The nanobody covered a patch of the LytTR-type domain of RcoM 2 from Paraburkholderia xenovorans, where two short helical stretches meet the domain's C-terminal end. This surface offered a proline and a tyrosine to pack against, exposed backbone for hydrogen bonds, and charged side chains nearby.

Target sequence: IPVYRKSRVILIDLKDIVRFQGDGHYTTIVTKDERYLSNLSLADLELRLDSSVYLRVHRSHIVSLPYAVELVKLDESVNLVMDDAEQTQVPVSRSRTAQLKELLGV

Starting nanobody: QVQLQESGGGLVQAGGSLRLSCVASGRIDDDTKMVWFRQAPGKERKFVAAIFRDSTYYAESVKGRFTISRDNAKNTVHLQMNSLKPEDTAVYYCHSLSFVTGARYWGKGTQVTVSS

The two are predicted to dock like this:
Amino acid sequence: IPVYRKSRVILIDLKDIVRFQGDGHYTTIVTKDERYLSNLSLADLELRLDSSVYLRVHRSHIVSLPYAVELVKLDESVNLVMDDAEQTQVPVSRSRTAQLKELLGV
Amino acid sequence: QVQLQESGGGLVQAGGSLRLSCVASGRIDDDTKMVWFRQAPGKERKFVAAIFRDSTYYAESVKGRFTISRDNAKNTVHLQMNSLKPEDTAVYYCHSLSFVTGARYWGKGTQVTVSS
């Protein structure tokens, strides 16, 4: 995945990426060590990524399933803890909860 | 194509220990996430522990008591279970996810029974 840094294009290995977070303008690529900005939208990324490994769980989030740690239940909603530096809790939309559970094995 | 086989379950008294093993028929490497789940009768299957590359993860209910490890040379994952409680009684399942292929496999499970 190409990113721009100091007038260079840097290729990020997909296996190093924990998650992608969108804000409507940019996508933040989060690895265990660093964050990068990308011009690719989450919709573009979803089309390019293997959905059995990288799942769009929310309008603003794509996660790498091998880096998923734990589901946290909140009333009728679910957050997913990811193995990034902050152990970020990612919201999971209701429409994606069943697919996520199946892919995680719960 | 991978087949997973759990072993090491049995009956143990509370406070005791068991070591579960999961042997894969195919290669397990650092790009394969290995997970232990457990399921008590009439309850949902629950996460216990996982190992992926250099990282281990544990459910809160087992932290400090259970240790997951892997031996890639033997295609084996272990779950060391110490200080066992009756609440740990369940069928324990081994699960694999390949990061490269997205392939997922399940073992048949091994019964662990902890008596008070």
């Amino acid at each position: 995945i190409p990113v721009y840094r100091k007038s260079r294009v840097i290729l990020i290995d997909l296996k190093d990426i924990v998650r992608f977070q969108g804000d409507g303008h940019y996508t933040t690529i989060v690895t265990k060590d660093e964050r990068y900005l990308s011009n690719l939208s989450l919709a573009d990324l979803e089309l390019r990524l293997d959905s059995s490994v990288y799942l769009r769980v929310h309008r603003s989030h794509i996660v790498s399933l091998p880096y998923a740690v734990e589901l946290v239940k909140l009333d009728e909603s679910v957050n997913l803890v990811m193995d990034d530096a902050e152990q970020t809790q990612v919201p999971v939309s209701r429409s994606r909860t069943a697919q996520l559970k199946e892919l995680l094995g719960v | 194509q991978v087949q997973l086989q759990e072993s090491g379950g049995g009956l143990v008294q509370a406070g005791g220990s068991l070591r579960l093993s999961c042997v894969a028929s195919g290669r397990i490497d650092d790009d394969t996430k290995m997970v232990w789940f457990r399921q008590a009768p009439g309850k949902e299957r629950k996460f216990v522990a996982a190992i992926f590359r250099d990282s281990t993860y544990y459910a809160e209910s087992v932290k400090g008591r259970f240790t997951i490890s892997r031996d890639n040379a033997k295609n084996t994952v272990h779950l060391q279970m110490n200080s066992l409680k009756p609440e740990d009684t369940a069928v324990y399942y081994c699960h694999s996810l390949s990061f490269v292929t997205g392939a997922r496999y399940w073992g048949k499970g091994t019964q662990v029974t902890v008596s008070s």

All structures and binding effects were computed, not measured. Numbering is sequential along each chain, and every mutation was in the nanobody.

## Variant 1: F99R

F99 in CDR3 lay against target K15, V53, Y54, P66 and Y67. With arginine there, the nanobody was predicted to bind far worse and could not be placed reliably. A flexible, charged side chain probably could not replace a ring in this largely nonpolar spot.

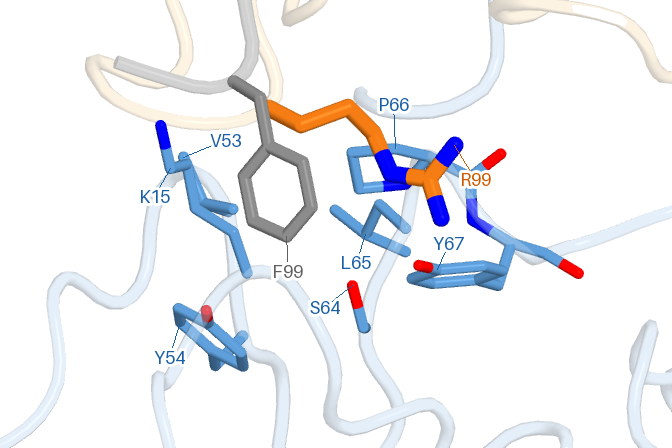
F99R laid onto the earlier pose near target K15, Y54 and P66, with the old side chain gray, the new one orange and target residues blue. Throughout, dashed lines are the polar contacts of just the one model drawn; the description keeps to bonds found in a majority of the models.

## Variant 2: T101R+R104D

In CDR3, T101 grazed target D50, while R104 hydrogen-bonded to the backbone of target S52 and L103 and leaned on L103. The pair was far inferior by the score, with no dependable pose. Aspartate cannot donate arginine's hydrogen bonds, a plausible cause, though neither mutation was tested alone.

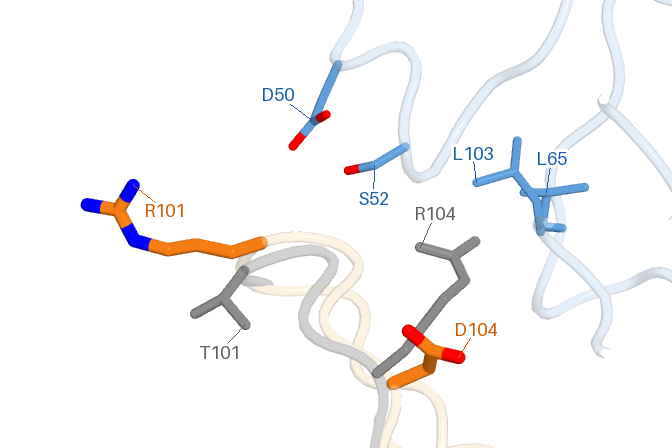
T101R+R104D with target D50, S52, L65 and L103.

## Variant 3: Y57R

Y57 in CDR2 rested on target V69 and D83 and hydrogen-bonded to D83. Arginine was predicted to be severely damaging, leaving the complex uncertain. Despite the nearby acid, it may have been too long to fit.

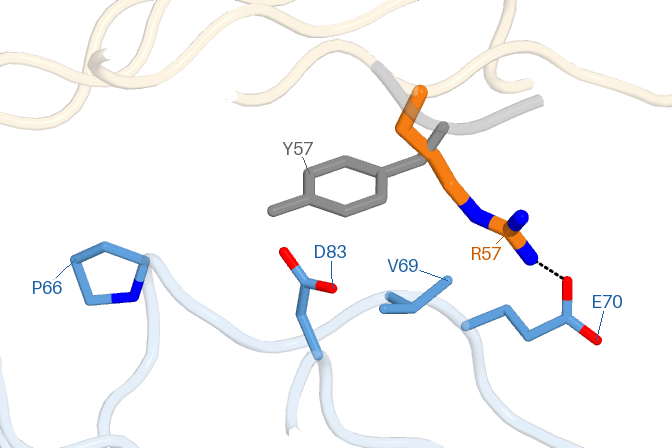
Y57R with target V69, E70 and D83.

## Variant 4: F52Y

The ring of F52 in CDR2 covered target P66 and Y67. Adding a hydroxyl was predicted to diminish binding sharply. No trustworthy pose emerged; perhaps the hydroxyl lacked room or a partner.

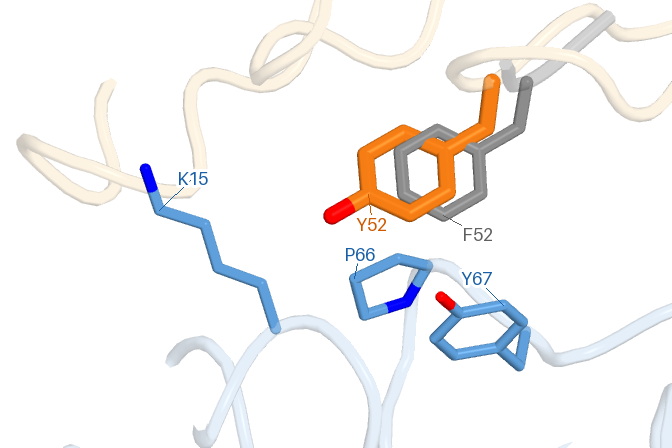
F52Y with target K15, P66 and Y67.

## Variant 5: A103K

A103 in CDR3 had no lasting contact with the target. The lysine variant was predicted to bind better and became the running best. K103 made no stable contact either, but neighboring G102 gained a backbone hydrogen bond to target S52, suggesting an indirect effect on loop shape.

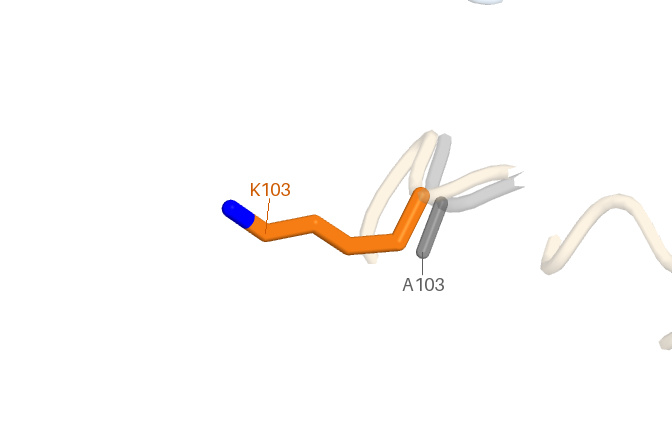
A103K, with no target residue close enough to draw.

## Variant 6: R53I

R53 in CDR2 formed a salt bridge with target D16 and hydrogen bonds to Y67 and the K15 backbone, lying against K15 despite their like charges. Isoleucine was far inferior by the score and gave no convincing pose, probably because its side chain can make none of those polar bonds.

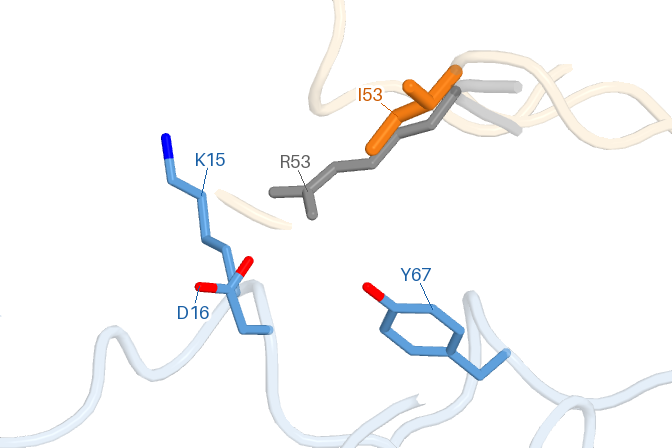
R53I laid onto the earlier pose, with target K15, D16 and Y67.

## Variant 7: T101I

The nanobody's T101 only brushed target D50. Isoleucine there was predicted to bind much worse, with no settled placement. So faint a contact does not explain the loss.

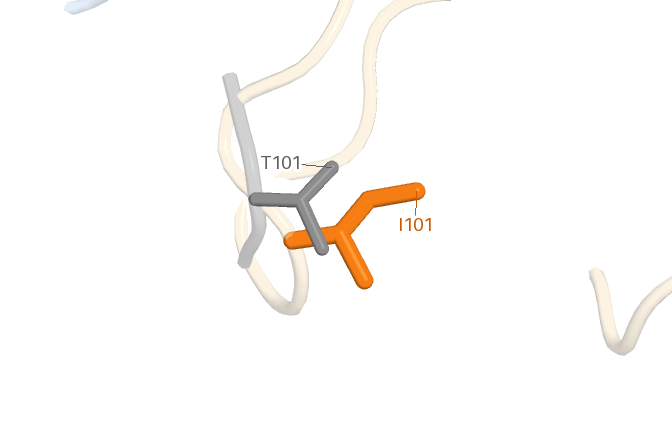
T101I, with no target residue near enough to show.

## Variant 8: F52A+G102K

F52 sat on target P66 and Y67, and G102 had its backbone bond to target S52. Changing both was predicted to be highly damaging, and the pose became unreliable. Removing the ring, restricting the loop, or both could have been responsible.

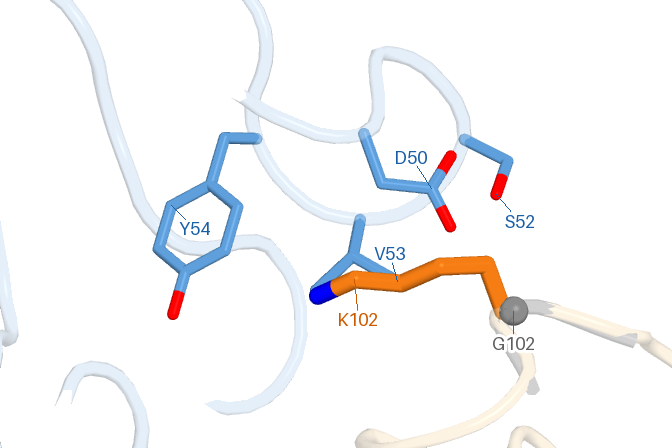
G102K laid onto the earlier pose, with target D50, S52, V53 and Y54.

## Variant 9: G102R

Here G102, bonded through its backbone to target S52, was changed alone. Predicted binding diminished steeply, and no clear pose remained. The loop may need glycine's flexibility or small size.

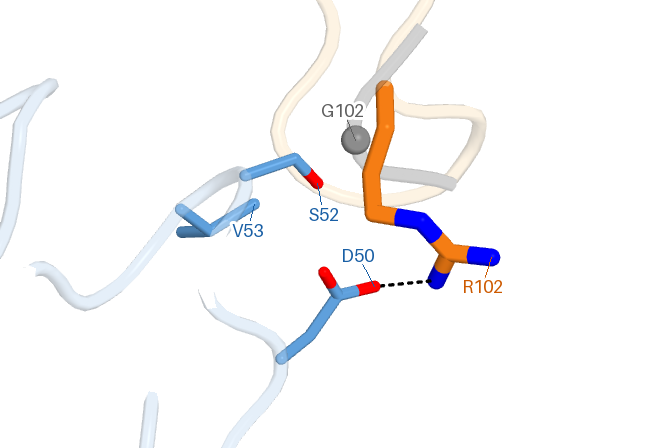
G102R with target D50, S52 and V53.

## Variant 10: V100D

V100 in CDR3 did not consistently touch the target. Aspartate was predicted to boost binding and joined A103K in the running best. D100 formed a salt bridge with target K15, and the like-charge approach between that lysine and nanobody R53 disappeared. Better charge pairing apparently outweighed losing G102's bond to target S52.

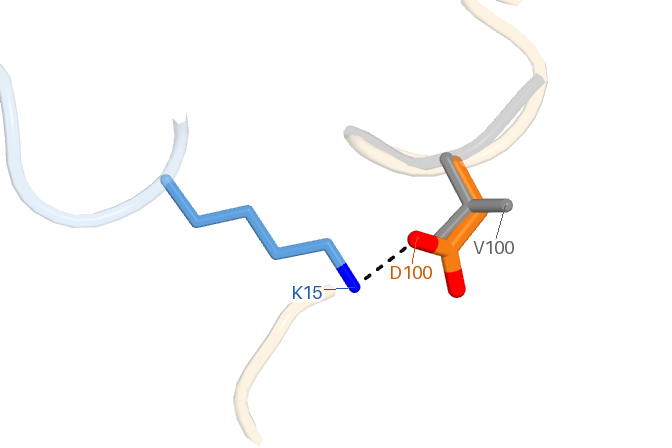
V100D with target K15.

## Variant 11: R53M

R53 still engaged target K15, D16 and Y67. The methionine variant was predicted to bind far worse and lacked a credible pose. A long side chain without charge or hydrogen-bond donors seemed insufficient.

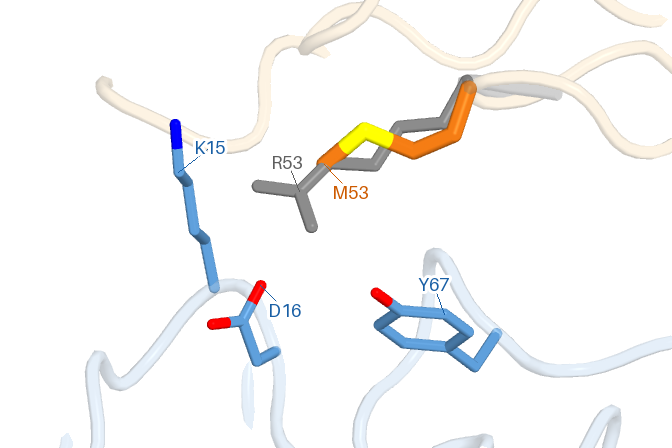
R53M with target K15, D16 and Y67.

## Variant 12: S98R

S98 in CDR3 skimmed target V53. Arginine was predicted to be tolerated, scoring about the same, and was not kept. R98 found no steady partner, while target K15 lost its packing with nanobody R53 and its salt bridge with D100. The contacts do not explain why the outcome held level.

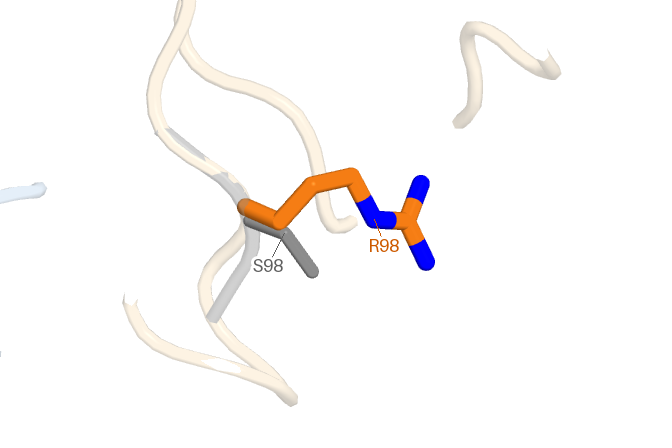
S98R, with no target residue within drawing range.

## Variant 13: Y57N+A59N

In CDR2, Y57 contacted target V69 and D83, whereas A59 had no regular partner. The double mutation was superior by the score and entered the running best. N57 still touched target V69 and hydrogen-bonded to both D83 and Q87. Target E70 gained a hydrogen bond from N59 and packing from framework F47, although nanobody S55 lost its bond to target K32. Short amides probably suited this polar edge, but neither mutation can be credited alone.

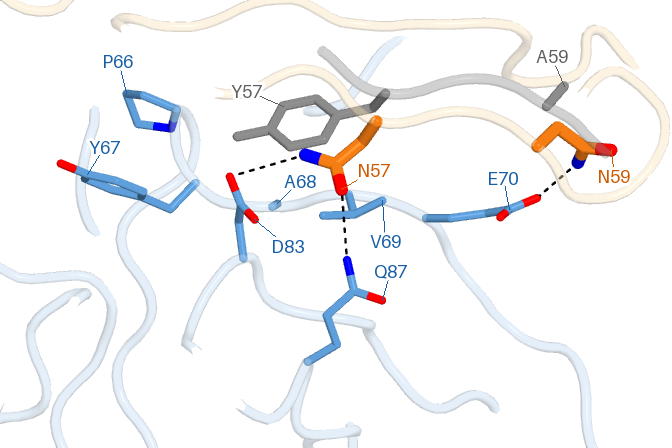
Y57N+A59N with target V69, E70, D83 and Q87.

## Variant 14: F52Y

F52, still against target P66 and Y67, was changed to tyrosine in the updated running best. This was again predicted to be very damaging, with no reliable pose. The nearby CDR2 changes apparently had not helped accommodate a hydroxyl.

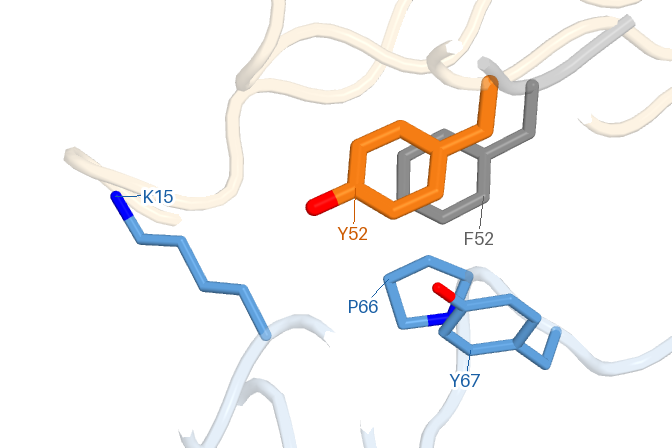
F52Y beside target K15, P66 and Y67.

## Variant 15: L97I

L97 in CDR3 nestled against target L65 and P66. Its isomer was predicted to diminish binding greatly. I97 kept only P66, and the pose shifted. Nanobody K33 traded backbone bonds to target L65 and A68 for one to P66 and a salt bridge with D83. F52 reached target K15, and framework F37 left target G105. Branching closer to the backbone likely spoiled the fit.

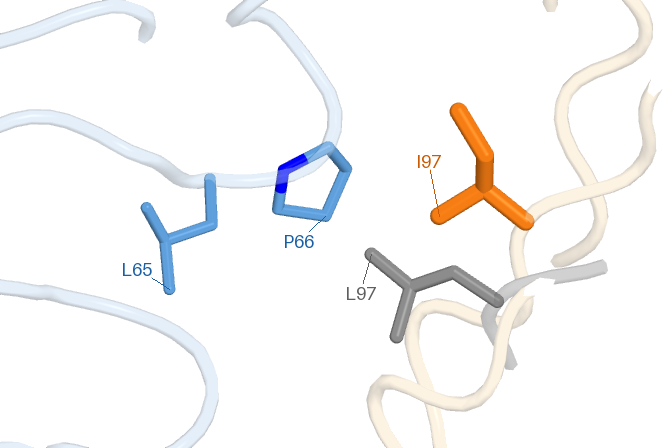
L97I with target L65 and P66.

## Variant 16: K33V+R53N

K33 in CDR1 hydrogen-bonded to the backbone of target L65 and A68 and touched P66, while R53 held target K15, D16 and Y67. This variant was far inferior by the score and could not be positioned with confidence. Both polar networks were probably disrupted, though the earlier R53 results suggest that losing the arginine could have sufficed.

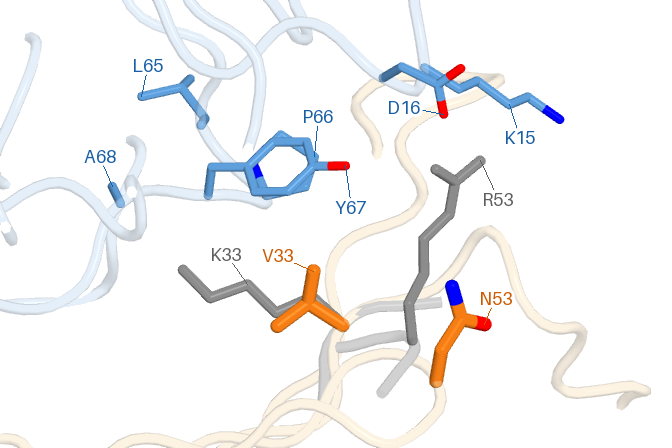
K33V+R53N laid onto the earlier pose, with target K15, D16 and L65 through A68.

## Variant 17: D100V

D100, salt-bridged to target K15, was returned to valine. The reversion was predicted to bind much worse. Valine made no lasting contact, supporting the idea that the charge pair mattered.

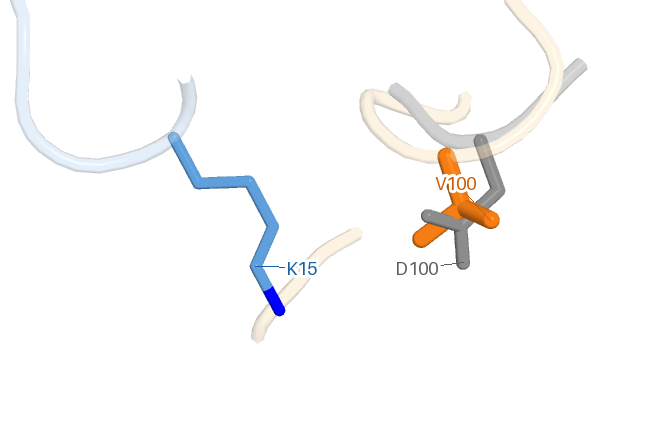
D100V with target K15.

## Variant 18: F52L+T101S

F52 lay on target P66 and Y67, and T101 now grazed target S52. Together the mutations were predicted to be strongly damaging. Both new residues kept those contacts, but others moved. K33 switched a backbone bond from target L65 to P66, F99 exchanged target Y54 for Y67, R53 lost its bond to the target K15 backbone, and S55 regained target K32. Smaller side chains may have reseated the loops, though their effects cannot be separated.

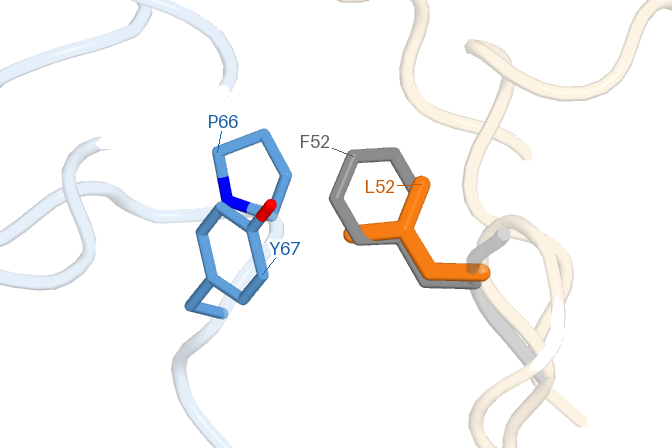
F52L with target P66 and Y67.

## What this target wants

The best design carried Y57N+A59N+V100D+A103K and was predicted to bind far better than the start.

Final nanobody: QVQLQESGGGLVQAGGSLRLSCVASGRIDDDTKMVWFRQAPGKERKFVAAIFRDSTNYNESVKGRFTISRDNAKNTVHLQMNSLKPEDTAVYYCHSLSFDTGKRYWGKGTQVTVSS

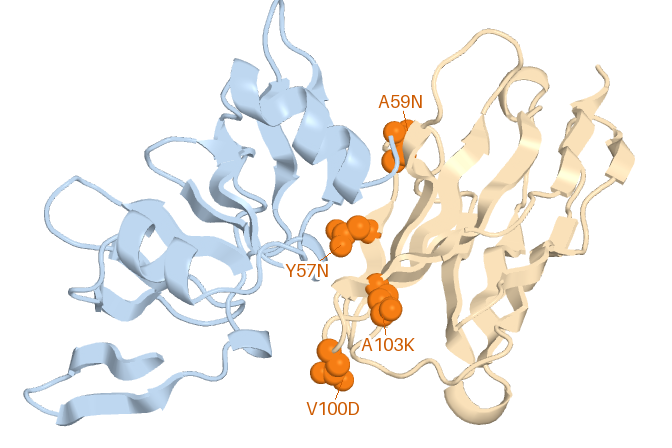
The final complex, with the target pale blue, the nanobody pale orange and side chains that differ from the start as orange spheres.

The predictions favored a closely fitted nonpolar center, with nanobody F52, L97 and F99 around target P66. Beside it they favored arginine at 53, reaching target K15, D16 and Y67. The best design also kept K33 and R104 bonded to target backbone, though neither was mutated alone, and the untested framework residues F37, R45 and W106 against target G105.

Gains came around that center: an acid at 100 facing target K15, paired asparagines at 57 and 59 facing target E70, D83 and Q87, and lysine at 103, whose benefit seemed indirect.

The predictions argued against a hydroxyl on F52, beta-branching at 97, nonpolar replacements for R53, isoleucine at 101, and arginine at 57, 99 or 102. Glycine at 102 and threonine at 101 remained the favored choices, even though they had little direct contact with the target.